Biochemist: The target is a cupin domain-containing protein from Bacillales: MYYNGYYYAQTPMQQQPFHPMLPQHPMLPNFPWPWPPQDDSTSLRDHGRHPYVTNLRQATMRNRAFRRTIWTGSRLQTTVMSIPVGGDIGMERHPATDQFFYIEEGQGFVRIGDRRDRAEIERVVNPGDAIFVPAGKWHNIVNIAHRPLKLFSIYAPPEHRFGTVNEQKT

The starting design is a 76-residue minibinder: SKEAKDDMNFLAAAIKELLDLVVDGETTLAYAMDIYKKLLKRVADKSPELGKEFIEKVKKLMKEFKKKYKEKKAQE

Computed backbone of the complex, before any changes:
Amino acid sequence: MYYNGYYYAQTPMQQQPFHPMLPQHPMLPNFPWPWPPQDDSTSLRDHGRHPYVTNLRQATMRNRAFRRTIWTGSRLQTTVMSIPVGGDIGMERHPATDQFFYIEEGQGFVRIGDRRDRAEIERVVNPGDAIFVPAGKWHNIVNIAHRPLKLFSIYAPPEHRFGTVNEQKT
Amino acid sequence: SKEAKDDMNFLAAAIKELLDLVVDGETTLAYAMDIYKKLLKRVADKSPELGKEFIEKVKKLMKEFKKKYKEKKAQE
Repeated sequence: MYYNGYYYAQTPMQQQPFHPMLPQHPMLPNFPWPWPPQDDSTSLRDHGRHPYVTNLRQATMRNRAFRRTIWTGSRLQTTVMSIPVGGDIGMERHPATDQFFYIEEGQGFVRIGDRRDRAEIERVVNPGDAIFVPAGKWHNIVNIAHRPLKLFSIYAPPEHRFGTVNEQKT
Repeated sequence: SKEAKDDMNFLAAAIKELLDLVVDGETTLAYAMDIYKKLLKRVADKSPELGKEFIEKVKKLMKEFKKKYKEKKAQE
């Protein structure tokens, strides 16, 4: 039974004493509560084929899935990724797709090479580092941080189905 | 398999770099060893024999680390 989306008990919030517990913060004038409403721009669904503007750092940091597509077009696909402590992406190659990674948070160890057993590049990667993997190169990234490794990736052309969410490494 | 051994070697290279970061003061040994334990579990879950090999590789890396660390502390 619903006639206003709320069930009797209680429109009356108690008043949480919604006291801004911070004294006036210069960057937050009039902010009466420490958590502003979420808006649709923080939705992590795949917005592909629709023009879309978002804060990619925020999307990457909010994502908890191992891999999630957030924009899949005909020629370009963006995913956000979270690699658990002690985890990795997996040694792989994409024969027809270039792949880009950008590290938002954490610390990884990357390997890229022409062969699965021989690296051209092996190095630590930190926030702000970009990794470019040409089609056909073997690559992996291992999380060597104490917390999830947060990164986003761009495939050109797309590699995963529109709207893919892998909650864990597959 | 050759693929599993190649993956183990890659993980050993990651531990080596972590230990070098400990020498450089950019992380702690406790942190590096925590990551090592997680990676070891991963290797050993796929192959107990590779897990043993991974342990031996990291033992060698630890010997090298201890030398480097002692030398760095003596220079400071």

How does it sit on the target?

Structural biologist: The predictions don't settle on a placement for it. Every structure here, and every gain, loss or tie, is a computational estimate rather than a measurement. Each mutant is made from the best design so far, the incumbent, and compared with it.

Biochemist: Evaluate alanine in place of the binder's Asp7: better binder, worse, or equivalent?

Structural biologist: A worse binder, by prediction. The mutation removes a negative charge from helix 1, but neither version has a reliable placement, so there are no contacts to explain the drop.

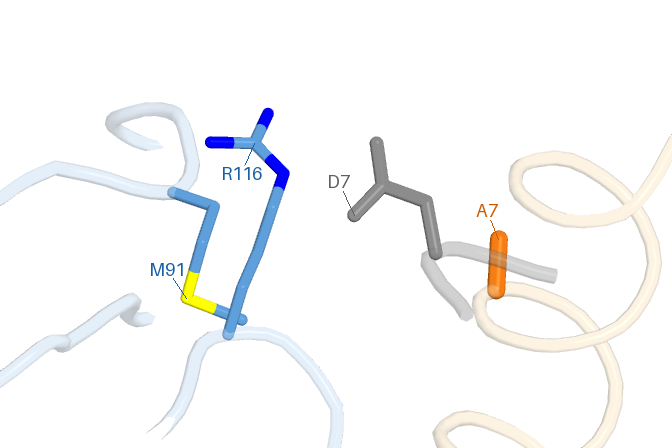
Alanine in place of Asp7, with the old side chain gray, the new one orange, and the target's Met91 and Arg116 blue. Only one of the repeated predictions is pictured each time, with dashes for its possible hydrogen bonds; the text goes by what most predictions agree on, which may be fewer bonds.

Biochemist: Were the binder to carry glutamate in place of Lys2, how would it fare?

Structural biologist: Likely on par with the incumbent. This reverses a charge at the start of helix 1 and leaves the binder's position just as uncertain. Lys2 stays.

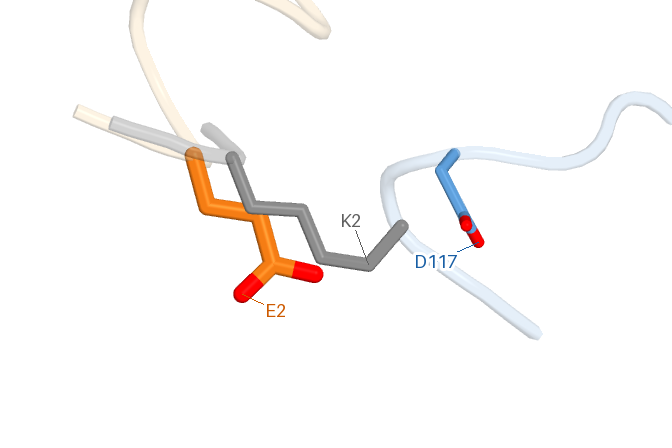
Glutamate in place of Lys2, with the target's Asp117.

Biochemist: I'm deciding whether to order phenylalanine in place of Leu18. Does it bind better or worse?

Structural biologist: Worse; predicted binding drops. This helix 1 side chain stays hydrophobic while becoming larger and aromatic. Without a trustworthy arrangement for either complex, I can't say why that hurts.

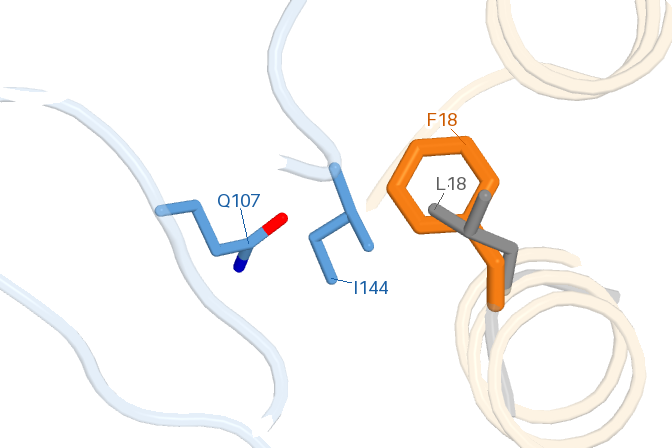
Phenylalanine in place of Leu18, with the target's Gln107 and Ile144.

Biochemist: In what direction, if any, would histidine in place of Tyr31 move binding?

Structural biologist: Sharply upward, in the predictions, and this mutant becomes the incumbent. The binder now takes a definite position. Its His31, on helix 2, hydrogen-bonds to the backbone of the target's Ile144 and rests against Ala145 and His146 in the same loop. Histidine is shorter than tyrosine and can hydrogen-bond directly through its ring nitrogens. I infer that it reaches this backbone at a distance that lets the helix lie close, though I have no dependable view of the tyrosine for comparison.

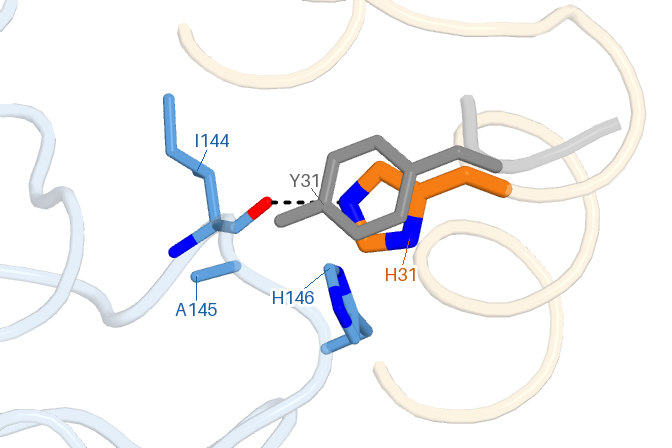
Histidine in place of Tyr31, with the target's Ile144, Ala145 and His146.

Biochemist: Does asparagine in place of Ala14 weaken the interaction?

Structural biologist: Yes, it greatly weakens the modelled interaction. Ala14, on helix 1, lies against Phe109 on a target strand, and with asparagine the binder loses its defined position. A methyl group suits close packing against an aromatic ring, and there is probably too little room for a larger, polar amide.

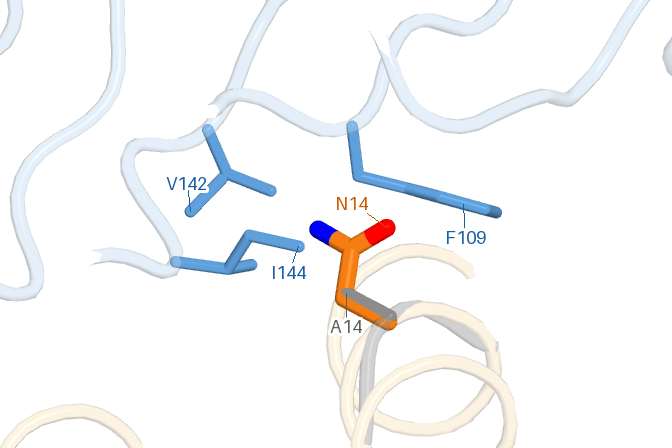
Asparagine in place of Ala14, laid onto the incumbent's pose, with the target's Phe109, Val142 and Ile144.

Biochemist: How do you rate proline in place of Arg42: better, worse, or equivalent?

Structural biologist: Far worse, as computed. Arg42, on helix 2, lies against the target's Gly86, hydrogen-bonds to its backbone and forms a salt bridge with Asp88, although the target's positive Lys169 is also close. The mutant has no convincing placement. Proline can't supply those polar interactions and also disrupts helices, so either effect could be responsible.

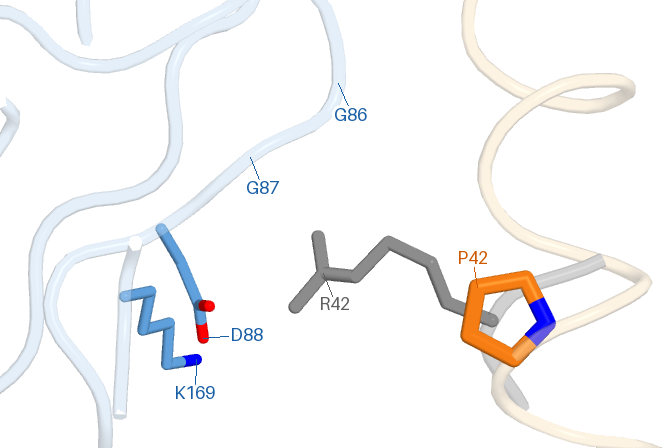
Proline in place of Arg42, laid onto the incumbent's pose, with the target's Gly86, Gly87, Asp88 and Lys169.

Biochemist: With glutamate in place of Asn9, how would the binder compare with the incumbent?

Structural biologist: Likely about level. At this helix 1 position, both side chains only graze the target's Arg111. The added negative charge forms no salt bridge with it, which suggests the position is too peripheral to benefit. Asn9 stays.

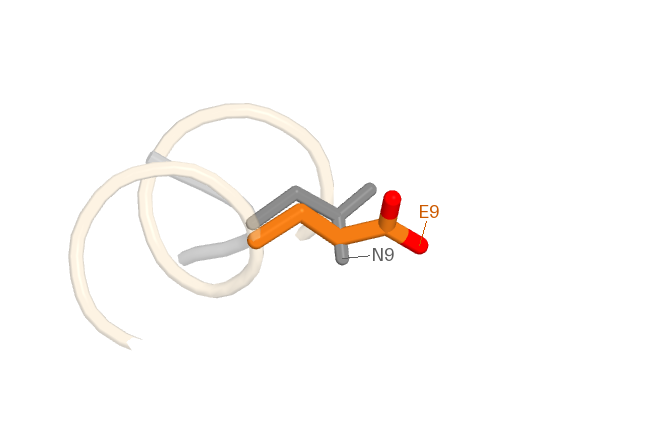
Glutamate in place of Asn9, with no target residue close enough to be drawn.

Biochemist: Suppose I order valine in place of Leu21. Should I expect better or worse binding?

Structural biologist: Worse; binding is expected to fall. Leu21, on helix 1, lightly brushes the target's Gln107, Val124 and Ile144, whereas the shorter valine only just reaches Val124. Those light contacts may add up, and valine's lower preference for helices may also contribute.

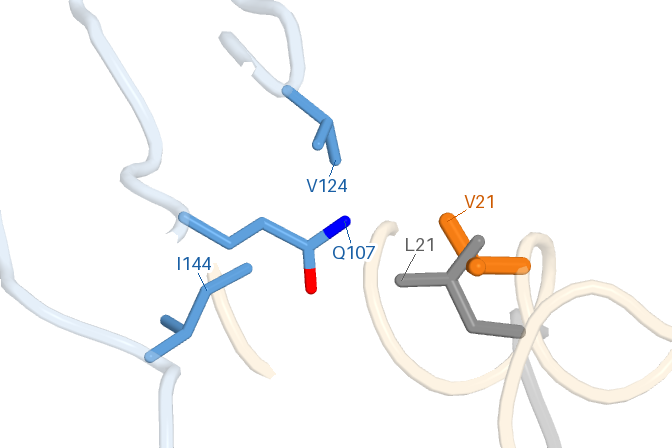
Valine in place of Leu21, with the target's Gln107, Val124 and Ile144.

Biochemist: Which way, if at all, does isoleucine in place of Phe10 shift binding?

Structural biologist: Steeply downward, by prediction. From helix 1, Phe10 spreads across the target's strand residues Phe109, Val110, Arg111, Asn140 and Val142, and also meets Met91 in a loop. With isoleucine, the binder can no longer be placed with confidence. The broad, flat ring seems to be an anchor that a smaller, branched side chain can't replace, even though it too is hydrophobic.

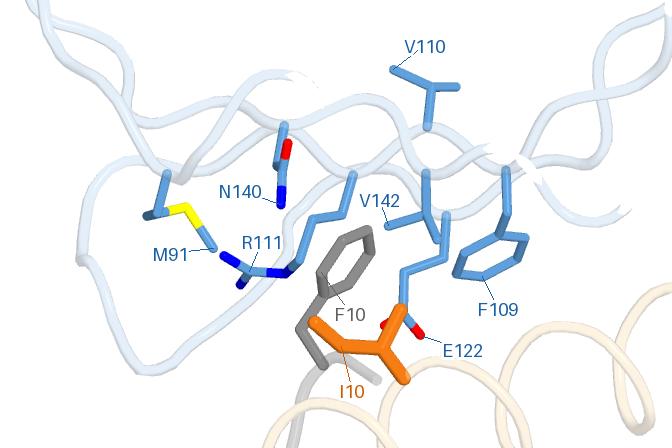
Isoleucine in place of Phe10, with target residues including Met91, Phe109, Arg111, Asn140 and Val142.

Biochemist: Does methionine in place of Ile35 loosen the interaction?

Structural biologist: No, the predicted interaction tightens. Ile35, on helix 2, contacts the target's Ile144. Methionine keeps that contact and also reaches Gly86, so its longer, flexible chain plausibly spans the space between these target loops better. Elsewhere, the binder's Asp6 gains a salt bridge with the target's Arg116, which may contribute. Met35 joins His31 in the new incumbent.

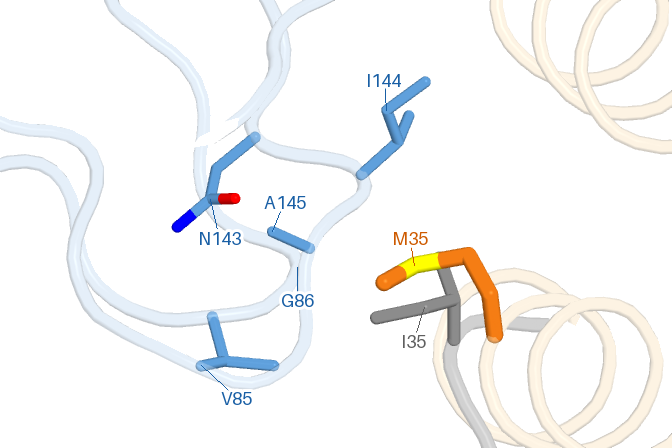
Methionine in place of Ile35, with the target's Val85, Gly86, Asn143, Ile144 and Ala145.

Biochemist: Evaluate aspartate in place of Glu17: better, worse, or equivalent?

Structural biologist: Predicted to be worse. Glu17, on helix 1, lies against the target's Phe109 and Val124. Aspartate keeps only Phe109, and a new contact between the binder's Asp34 and the target's His146 doesn't make up the difference. Aspartate still brings a charge to a hydrophobic patch, with less nonpolar chain to offer it and a poorer fit to a helix, which may explain the decline.

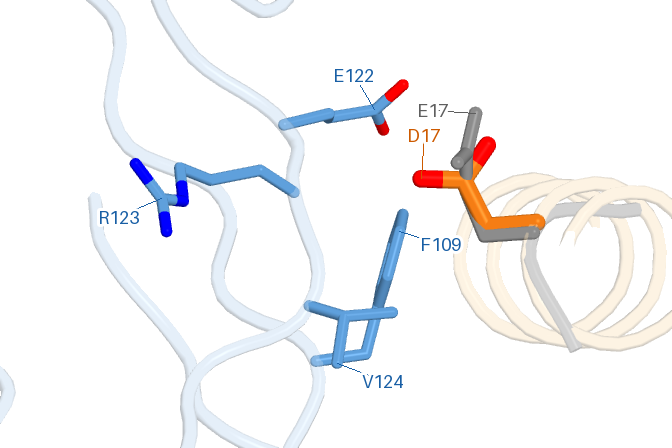
Aspartate in place of Glu17, with the target's Phe109, Glu122, Arg123 and Val124.

Biochemist: Were the binder to carry isoleucine in place of Ala14, how would it do?

Structural biologist: Likely far worse than the incumbent. Where alanine sits against the target's Phe109, isoleucine leaves the binder with no settled position. Since a hydrophobic replacement suffers as the polar asparagine does, size looks like the shared problem.

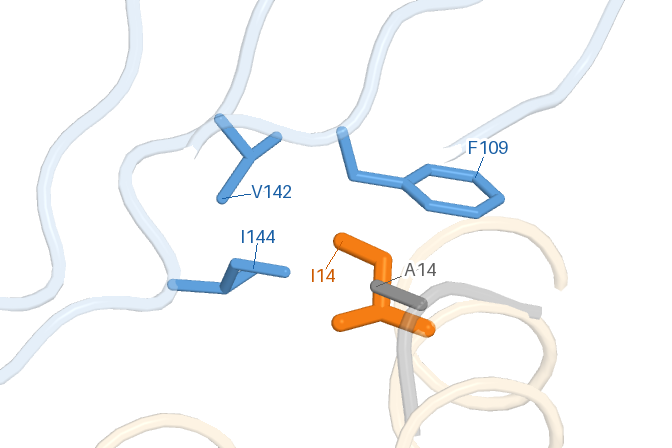
Isoleucine in place of Ala14, with the target's Phe109, Val142 and Ile144.

Biochemist: I'm weighing an order for aspartate in place of Ala13. Better or worse?

Structural biologist: Neither; computed binding is about the same. Ala13, on helix 1, touches the target's Phe109. Aspartate keeps that contact and adds a salt bridge with the target's Arg111, but it also comes up against the target's negative Glu122. Attraction and repulsion may roughly cancel. Ala13 stays.

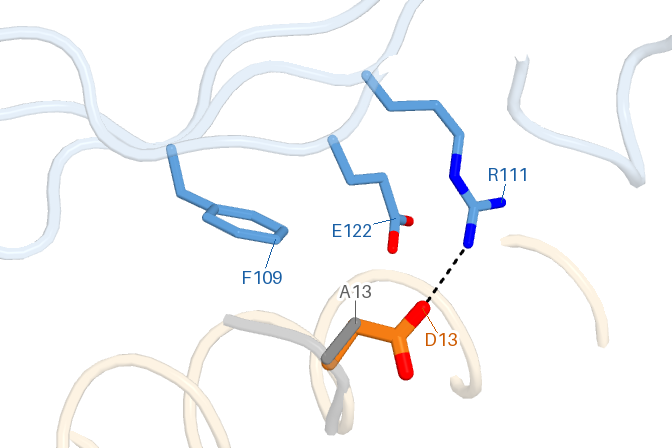
Aspartate in place of Ala13, with the target's Phe109, Arg111 and Glu122.

Biochemist: In what direction, if any, would alanine in place of Glu17 take binding?

Structural biologist: Strongly upward, as modelled, and the mutation is carried into the incumbent. Alanine keeps the contact with the target's Phe109 and gives up Val124, just as aspartate does, so the contacts alone don't explain their opposite outcomes. My inference is that alanine avoids the cost of stripping water from a charged group beside that hydrophobic patch, while also favoring the helix.

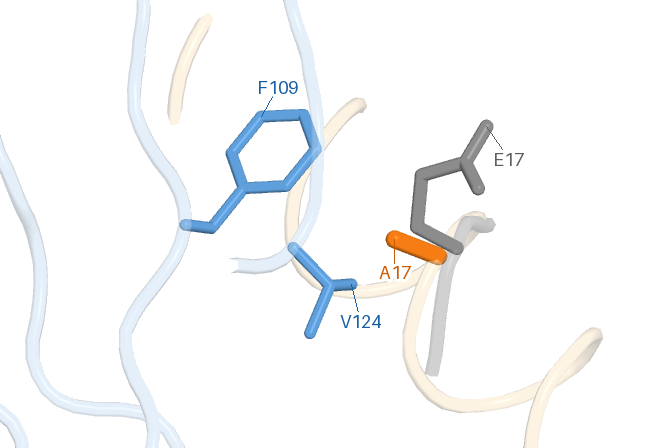
Alanine in place of Glu17, with the target's Phe109 and Val124.

Biochemist: Does leucine in place of Ala14 weaken the interaction?

Structural biologist: Yes, the predicted loss is large. Leucine keeps alanine's contact with the target's Phe109 and adds Val142 and Ile144. However, the binder's Leu11 loses the target's Val142, and the binder's Met35 and Leu39 both lose the target's Gly86. The extra bulk appears to prop the binder away from the surface, which fits the results with asparagine and isoleucine.

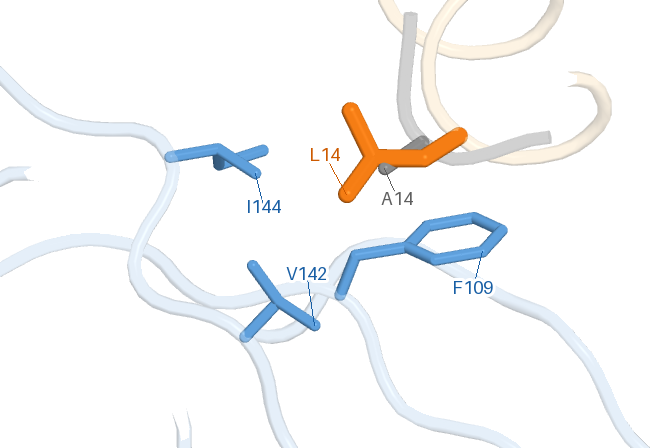
Leucine in place of Ala14, with the target's Phe109, Val142 and Ile144.

Biochemist: Which design ranks highest overall?

Structural biologist: The one with histidine in place of Tyr31, methionine in place of Ile35 and alanine in place of Glu17. It ranks far above the start and has a confidently predicted interface: SKEAKDDMNFLAAAIKALLDLVVDGETTLAHAMDMYKKLLKRVADKSPELGKEFIEKVKKLMKEFKKKYKEKKAQE

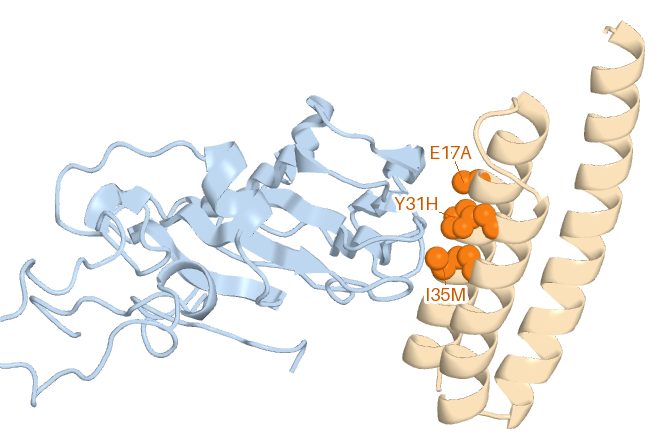
The whole final complex, with the target pale blue, the binder pale orange, and the binder's Ala17, His31 and Met35 as orange spheres.

Biochemist: So what does this target want from a binder?

Structural biologist: On helix 1, the predictions favor a close-fitting, nonpolar face against the target's strands. That means an aromatic ring at position 10, alanines at 14 and 17 over the target's Phe109, and leucines at 18 and 21 against its Ile144 and Val124. They also favor keeping Asp7, which in the final design forms a salt bridge with the target's Arg116.

On helix 2, they favor side chains that engage the target's loops: His31 to hydrogen-bond with the Ile144 backbone and His146, Met35 to span Gly86 and Ile144, and Arg42 to hold the Gly86 backbone and Asp88.

Acidic side chains at binder positions 2, 9 and 13 bring no predicted gain. The predictions argue against extra bulk at 14, an acid at 17, phenylalanine at 18, smaller branched side chains at 10 or 21, tyrosine at 31 and proline at 42.